# Editing a nanobody against an Arsenophonus fimbrial assembly protein

Target, the fimbrial assembly protein or possibly one domain of it: MLVGLLIGCTSINKDVDIAIVTRTQLGIAYLSGGNYPAASYHFKKIMLAEPNNGIANLGMAVMMRQQKQPELALKYFKVAMRSSAINNTSMRYYYLDFLCSENIS

Starting binder, a 118-residue nanobody: QVQLVESGGGLVQAGGSLRLSCVVSGSISSIEAIGWYRQAPGKQRELVAAIASRGSAMYVDSVKGRFTISKDNAKKTVYLQMNSLKPEDTADYFCNLLTKSDTGSGVWGQGTQVTVSS

Folding the sequences together gives this model.
């Protein structure tokens, strides 16, 4: 009997998600506290598992902007903006402000 | 091999307090953080608080100001002090490790039940 024919839905593994959730909170806490090397470490660990993770890429973009590396910041911003949770009206204005302030035509 | 044992749960009235313990045994040389997680019936397991190996603590918004995570390295124990408990804190509570290889998600204890009655 072909009861199990429901296929093709790729479910996110919840155990992998728990590790990513924990690193996300650590990264955000370090970022808020100004410990950019520690924040970067956790965001990069997330991106090893999920290269297009919206929050991790946004965190990296913010830090690259702070460190005066606008070309790297732009690459991270573009990936972050592909996430529907990140790509909203407020973040689009923030992104445009970044482009203007860094003289990226 | 690492083993995690949670304890300290129980039944408590809203506004009450509980202290959870997580005893870690085995080889633990690569631990970056220890987190407390909870799972209510029918819901996904969610992070509550974490403490980094260097001692920095962090909390999700729903528990800030009410819960305190701490550790005693000599006892290999991580604590979660839960004050001002609310019915929505009712869940099974688990600790788990975050290691450099991200293997912490594969090591879970049996958990400890916290039930907060109104």
């Amino acid at each position: 009997m072909l009861v199990g024919l429901l296929i093709g839905c790729t479910s996110i593994n919840k155990d992998v998600d728990i590790a990513i959730v924990t690193r996300t909170q650590l990264g955000i806490a370090y970022l808020s506290g100004g410990n950019y090397p520690a924040a970067s470490y956790h965001f990069k660990k997330i991106m090893l598992a999920e290269p297009n993770n919206g929050i991790a890429n946004l965190g990296m973009a913010v830090m690259m902007r702070q460190q005066k590396q606008p070309e790297l910041a732009l690459k991270y911003f573009k990936v972050a903006m592909r996430s529907s949770a990140i790509n909203n009206t407020s973040m689009r204005y923030y992104y445009l402000d970044f482009l203007c302030s860094e003289n990226i035509s | 091999q690492v083993q995690l044992v949670e304890s300290g749960g129980g039944l408590v009235q809203a506004g009450g307090s509980l202290r959870l313990s997580c005893v870690v045994s085995g080889s633990i040389s690569s631990i970056e953080a220890i987190g407390w997680y909870r799972q209510a019936p029918g819901k996904q397991r969610e992070l509550v608080a974490a403490i980094a190996s260097r001692g920095s603590a962090m909390y999700v918004d729903s528990v800030k100001g009410r819960f305190t995570i701490s550790k005693d390295n000599a006892k290999k124990t991580v604590y979660l002090q839960m004050n001002s408990l609310k019915p929505e804190d009712t869940a099974d509570y688990f600790c788990n490790l975050l290691t450099k290889s991200d293997t912490g998600s594969g090591v879970w204890g049996q958990g400890t039940q916290v039930t907060v009655s109104s």

The site was helical, offering hydrophobic patches around target I18 and L26, tyrosines Y30 and Y41, and positively charged R23 and K45. The nanobody's framework covered target I18, while its three binding loops (CDRs) reached along the site. In CDR1, E32 formed a salt bridge with target R23; in CDR2, M58 lay against target Q25, L26 and A29; and in CDR3, L98 met target T22 and R23.

Numbering is sequential along each chain and follows no antibody scheme. All edits were made in the binder, each time on the best design so far, which also served as the comparison. The structures and the binding outcomes drawn from them were computed, not measured.

## 1. E32Y and S101T

With E32Y and S101T, predicted binding was greatly reduced. E32 had paired with target R23 and hydrogen-bonded to target Y41, whereas S101 only grazed target K45. Losing the negative charge was a plausible cause, but the model could not place this design reliably enough to show new contacts.

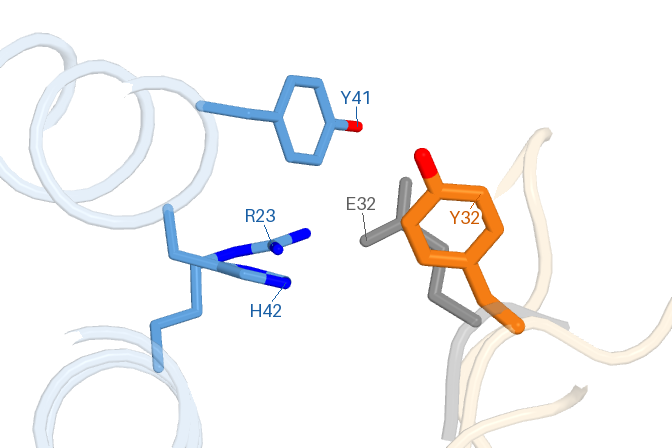
E32Y overlaid on the earlier pose, with the old side chain gray, the new one orange, and target R23, Y41 and H42 blue. In every panel, a dashed line is a polar contact in that particular model; the description keeps to bonds found in a majority of the models.

## 2. S56G, M58L, G104S and G106E

Computed binding went down sharply with S56G, M58L, G104S and G106E. The edits reshaped the side chain lying on target Q25, L26 and A29, removed a serine near target Y30, and replaced flexible CDR3 glycines that had no stable partners. No dependable binding arrangement emerged, leaving the cause unresolved.

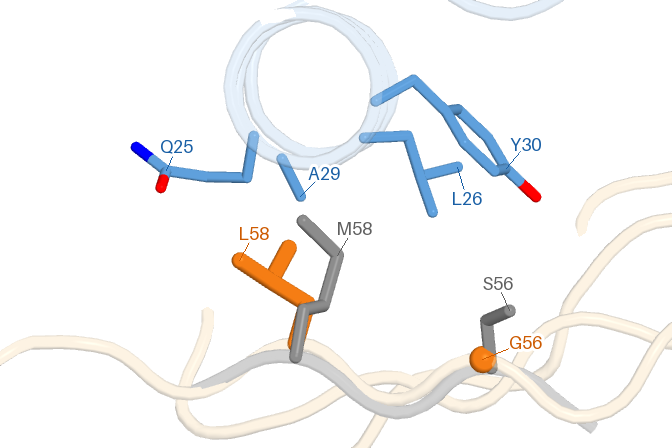
M58L and S56G overlaid on the earlier pose, near target Q25, L26, A29 and Y30.

## 3. E32D and R54D

Together, E32D and R54D were expected to enhance affinity greatly, and both were carried forward. The shorter D32 preserved the bonds to target R23 and Y41. In CDR2, where R54 had lacked a steady partner, D54 rested against target Y30 and hydrogen-bonded to it, a natural pairing for carboxylate and tyrosine.

The binder also shifted, bringing its A50 and A52 onto target L26 while D102 gave up salt bridges to target R23 and K45. Neither edit could be credited alone.

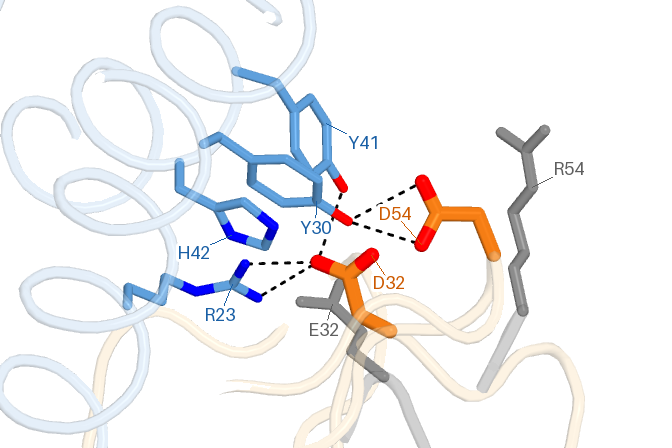
E32D and R54D with target R23, Y30, Y41 and H42.

## 4. T103I and S105V

The modelled interface improved with T103I and S105V, making this the best design so far. Both CDR3 positions had held polar residues with little or no contact. Now I103 lay against target V16 and A49, while V105 covered target D15, I18 and A19 and made a backbone-to-backbone hydrogen bond with that aspartate. Binder W108 also bonded to target D15. Burying more nonpolar surface probably helped anchor the loop, outweighing losses elsewhere.

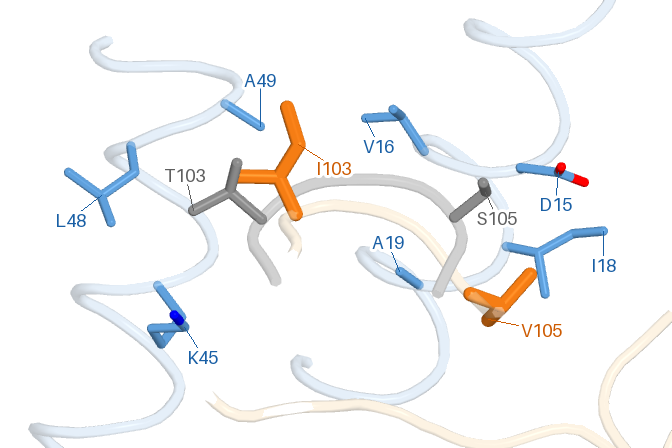
T103I and S105V with target D15, V16, I18, A19 and A49.

## 5. L98M and G106L

The pair L98M and G106L was predicted to be damaging and was dropped. M98 kept leucine's contacts with target A19, T22 and R23, and L106 newly reached target I18. However, I103 left target V16, and V105 lost its backbone bond to target D15. The added contact apparently did not compensate for a loosened loop.

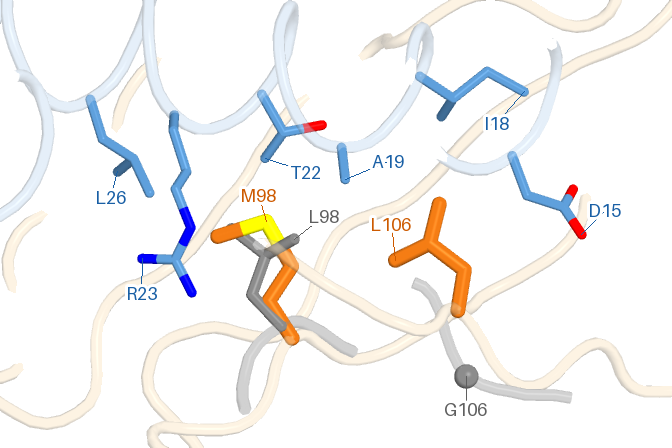
L98M and G106L with target D15, I18, A19, T22 and R23.

## 6. L98F and G106S

Predicted binding was reduced by L98F and G106S. The aromatic F98 still met target A19 and T22 but no longer R23, and S106 found no lasting partner. The I103 contact with target V16 and the V105 backbone bond disappeared again, suggesting that a rigid ring fitted here less well than leucine.

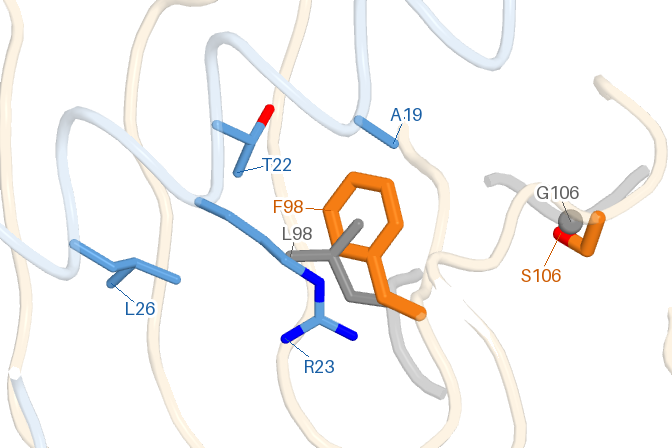
L98F and G106S with target A19, T22, R23 and L26.

## 7. L98Y, D102E, G104M and V105D

Combining L98Y, D102E, G104M and V105D made the modelled interface deteriorate severely. Positions 102 and 104 had made only light contact, but L98 and V105 had fitted closely. With no trustworthy placement of the new design, crowding at 98 and repulsion between binder D105 and target D15 remained conjectures.

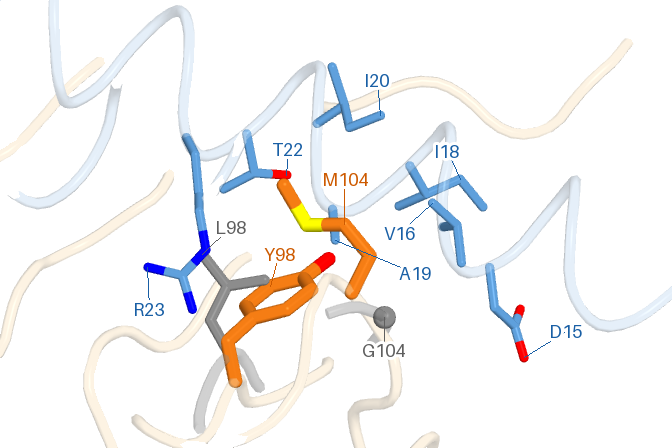
L98Y and G104M overlaid on the earlier pose, near target D15, V16, A19, T22 and R23.

## 8. S56V, M58V, K100R and G104A

Computed binding went up with S56V, M58V, K100R and G104A, and all four were carried forward. V56 stayed on target Y30, V58 on target Q25 and L26, and R100 kept the backbone hydrogen bond to target K45. A104 settled against target D15 and V16, which glycine had only brushed, and binder R45 gained contact with target I18. Compact nonpolar side chains may have tightened the fit, though no edit was isolated.

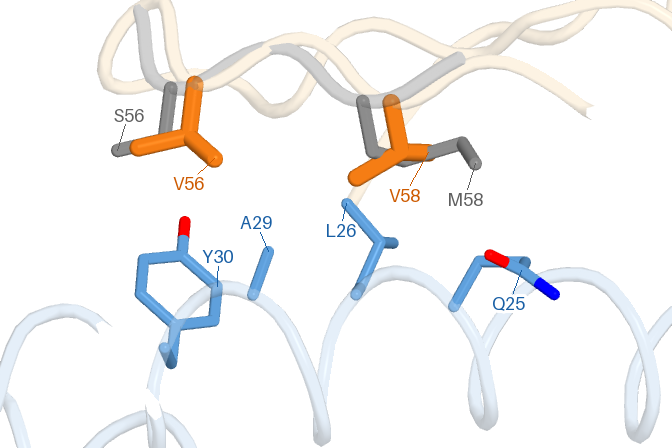
M58V and S56V with target Q25, L26, A29 and Y30.

## 9. V58L and L98W

V58L with L98W was expected to reduce affinity greatly. L58 touched the same residues as valine, but the bulky W98 exchanged target R23 for I18. Further along CDR3, I103 lost target V16, A104 lost target D15, and the V105 backbone bond broke. Tryptophan probably displaced the loop, although a cost from L58 could not be excluded.

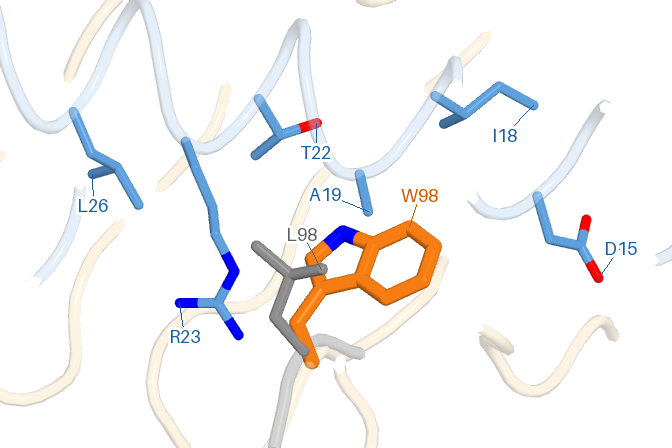
L98W with target D15, I18, A19, T22 and R23.

## 10. V58I and T99V

Predicted binding was essentially unchanged by V58I and T99V, so neither was kept. Isoleucine covered target Q25 and L26 as valine had. Position 99 still hydrogen-bonded to target R23 through its backbone, which likely explained why the threonine hydroxyl was dispensable.

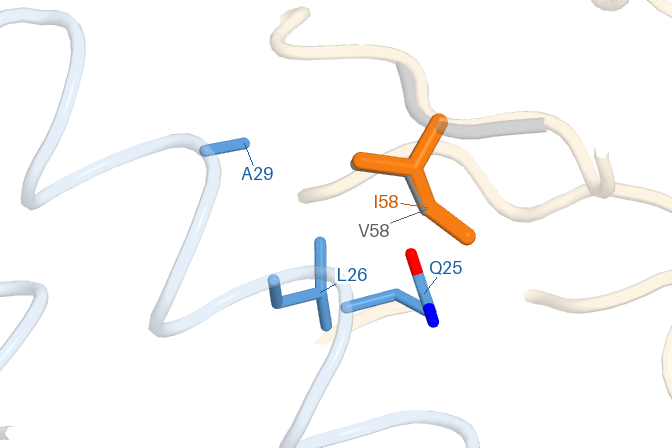
V58I with target Q25, L26 and A29.

## 11. L98D and A104N

After L98D and A104N, computed binding went down steeply. D98 only skimmed target A19, T22 and R23, where leucine had fitted snugly, and N104 withdrew from target D15 and V16. The V105 backbone bond was also lost. Burying a charge is costly, so aspartate was probably ill suited to leucine's place.

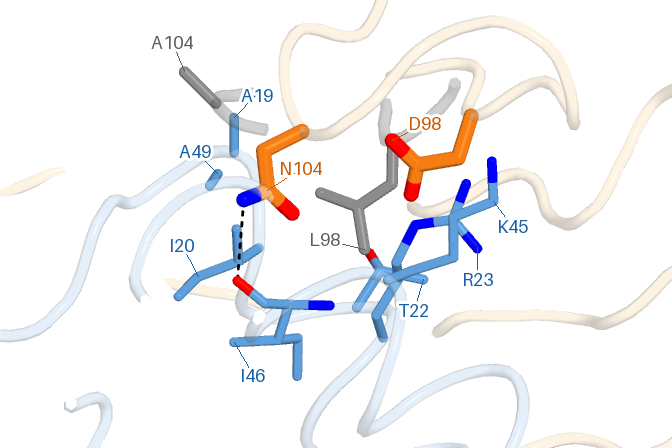
L98D and A104N with target A19, I20, T22 and R23.

## 12. A33L, V56I, Y59Q and G106Q

The edits A33L, V56I, Y59Q and G106Q were predicted to be tolerated, with no clear gain, and were not retained. L33 extended onto target T22 and L26, I56 remained on target Y30, and neither glutamine engaged the target consistently. Meanwhile, L98 lost target T22, so gains and losses may have cancelled.

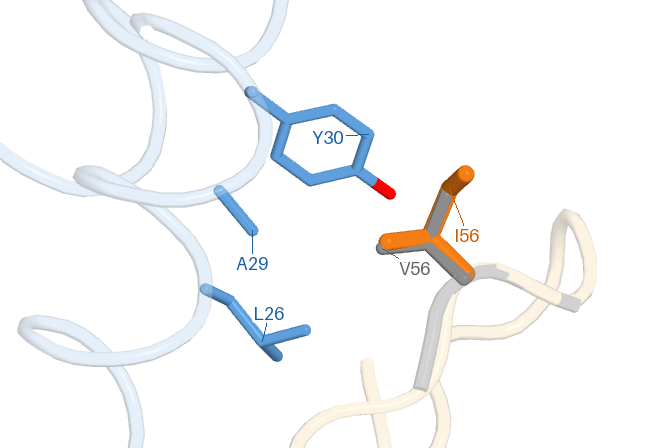
V56I with target L26, A29 and Y30.

## 13. D32M, D54I, R100E and A104W

The design carrying D32M, D54I, R100E and A104W had far lower predicted binding. It removed the carboxylates that had bonded to target R23, Y41 and Y30, reversed a charge, and put a large ring where alanine had met target D15 and V16. Any of these could have mattered; the resulting complex was too uncertain to tell.

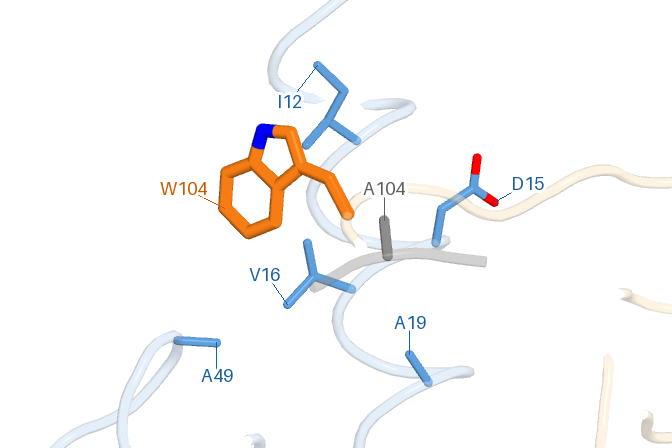
A104W overlaid on the earlier pose, near target I12, D15, V16, A19 and A49.

## 14. S101L and I103W

The modelled interface deteriorated with S101L and I103W. The binder adopted a different orientation, in which position 101, formerly close to target K45, lay against target I28, L58, G59 and M91. W103 found nothing steady to replace isoleucine's contacts with target V16 and A49. The extra hydrophobic bulk may have encouraged a competing, poorer arrangement.

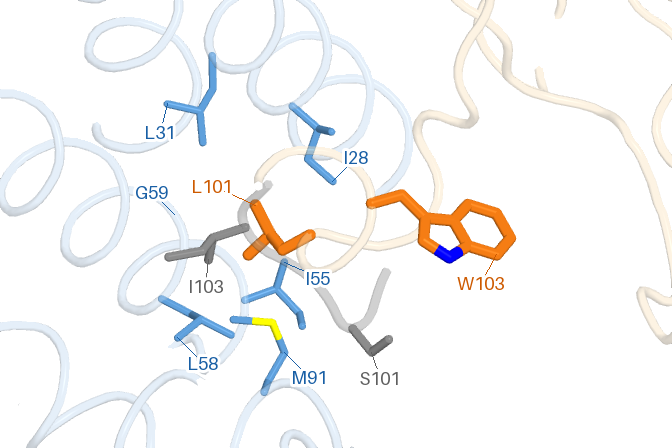
S101L and I103W, with the old binder overlaid on the new pose, near target I28, L58, G59 and M91.

## 15. I103T and A104S

Computed binding held about level with I103T and A104S, and the best design so far stayed in place. T103 retained target A49 but lost V16, while S104 matched alanine's contacts with target D15 and V16. Small polar residues therefore seemed acceptable here, hinting that V105 had mattered more than I103 in design 4.

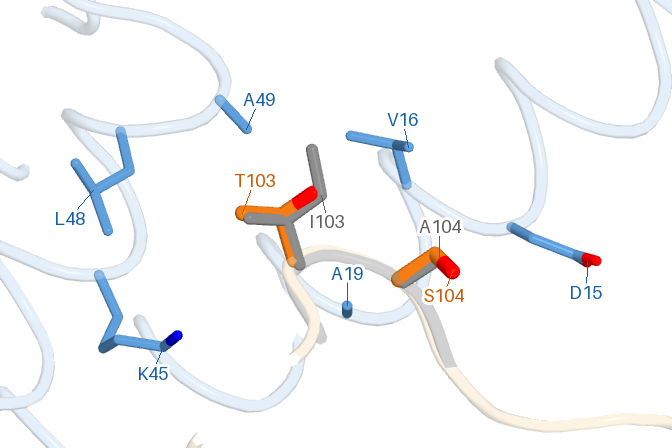
I103T and A104S with target D15, V16, A19 and A49.

## 16. D32L and V56M

D32L and V56M were predicted to be severely damaging. L32 still leaned on target Y41, but could form neither the hydrogen bond to it nor the salt bridge with target R23. Since M56 kept target Y30 and added A29, the missing polar bonds at 32 were the likelier cause.

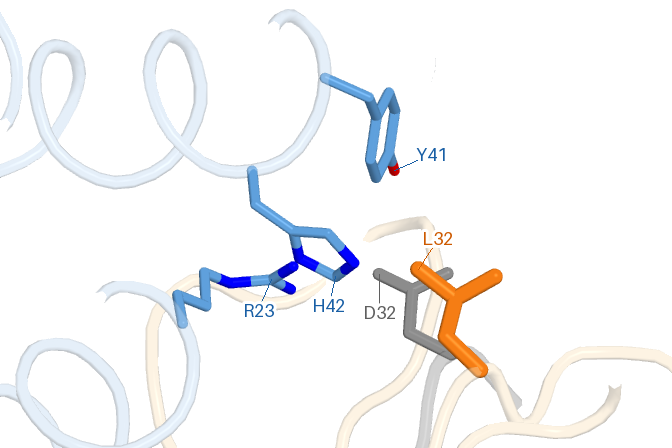
D32L with target R23, Y41 and H42.

## 17. D32Y, S101G, D102S and I103M

Taken together, D32Y, S101G, D102S and I103M were expected to reduce affinity. Y32 lay against target Y41 and H42 without aspartate's salt bridge or hydrogen bond. G101 remained peripheral, S102 gained a backbone bond to target R23, and M103 traded target V16 for L48. These new contacts apparently fell short of replacing the acid.

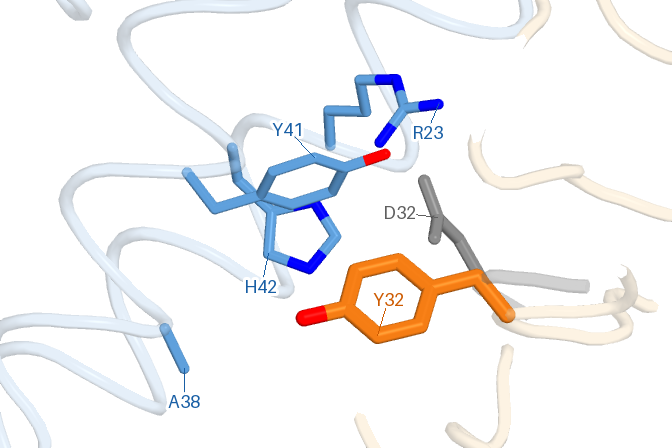
D32Y with target R23, A38, Y41 and H42.

## 18. D54T and L98P

Predicted binding was sharply reduced with D54T and L98P. T54 kept the hydrogen bond to target Y30 but not the close packing, and P98 lost target A19. The binder shifted, separating I103 from target V16 and breaking the R100 backbone bond to target K45. Proline restricts the backbone and may have distorted the base of CDR3.

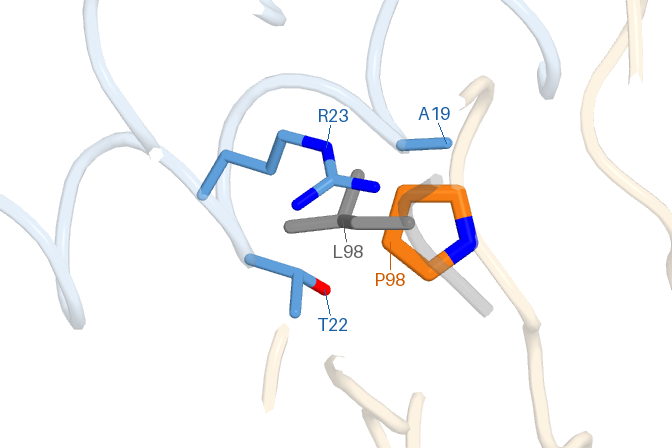
L98P, with the old binder overlaid on the new pose, near target A19, T22 and R23.

## 19. D32E and A104G

Restoring two starting residues through D32E and A104G left predicted binding about the same, and neither edit was adopted. E32 reproduced aspartate's bonds to target R23 and Y41, while G104 made lighter contact with target D15 and V16. Charge seemed more important than length at 32, pointing indirectly to R54D as the main contributor in design 3.

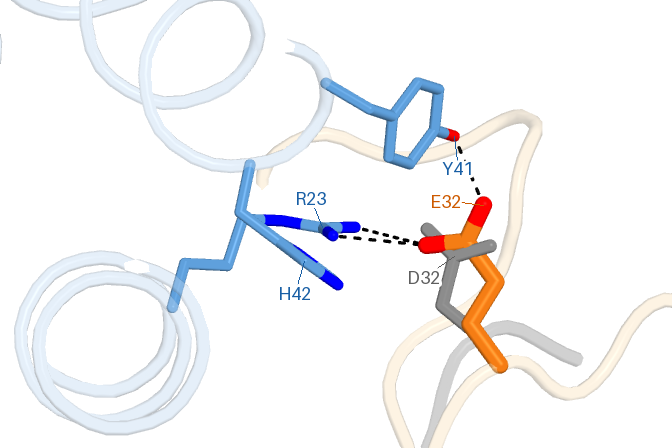
D32E with target R23, Y41 and H42.

## What the predictions favor

Design 8 was the best overall, with a confidently modelled interface and predicted binding far above that of the start. It carried E32D, R54D, S56V, M58V, K100R, T103I, G104A and S105V.

Final sequence: QVQLVESGGGLVQAGGSLRLSCVVSGSISSIDAIGWYRQAPGKQRELVAAIASDGVAVYVDSVKGRFTISKDNAKKTVYLQMNSLKPEDTADYFCNLLTRSDIAVGVWGQGTQVTVSS

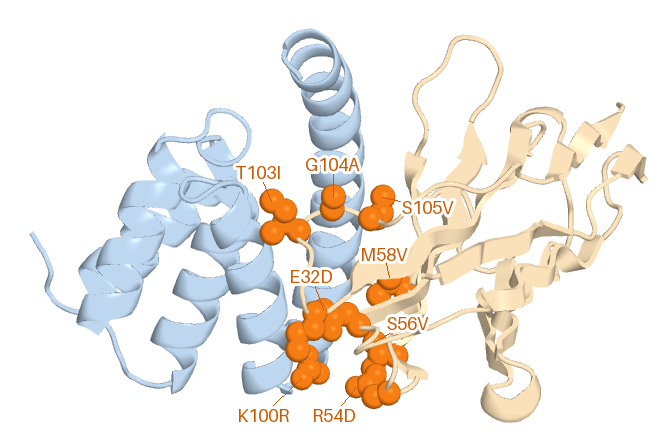
The whole final complex, with the target pale blue, the binder pale orange, and side chains that differ from the start as orange spheres.

The predictions favor an acid at binder position 32, either aspartate or glutamate, to engage target R23 and Y41, and aspartate at 54 to meet target Y30. Valine or isoleucine suits 56 and 58, over target Q25, L26 and Y30. Framework residues Y37, R45, L47 and W108 complete the surface around target I18, V21 and T22.

In CDR3, they favor leucine at 98 against target A19, T22 and R23, and valine at 105 against target I18 and A19, with its backbone bonded to target D15. Positions 99 and 100 bond through their backbones and accept conservative edits. Isoleucine or threonine fits 103, and a small residue fits 104.

The changes to avoid are removing the acid at 32, replacing L98, and loading CDR3 with large rings or putting charges at its nonpolar contacts. Each was tested only alongside other edits, so the strongest evidence is repetition: every design that lost the acid at 32 or the leucine at 98 had reduced predicted binding.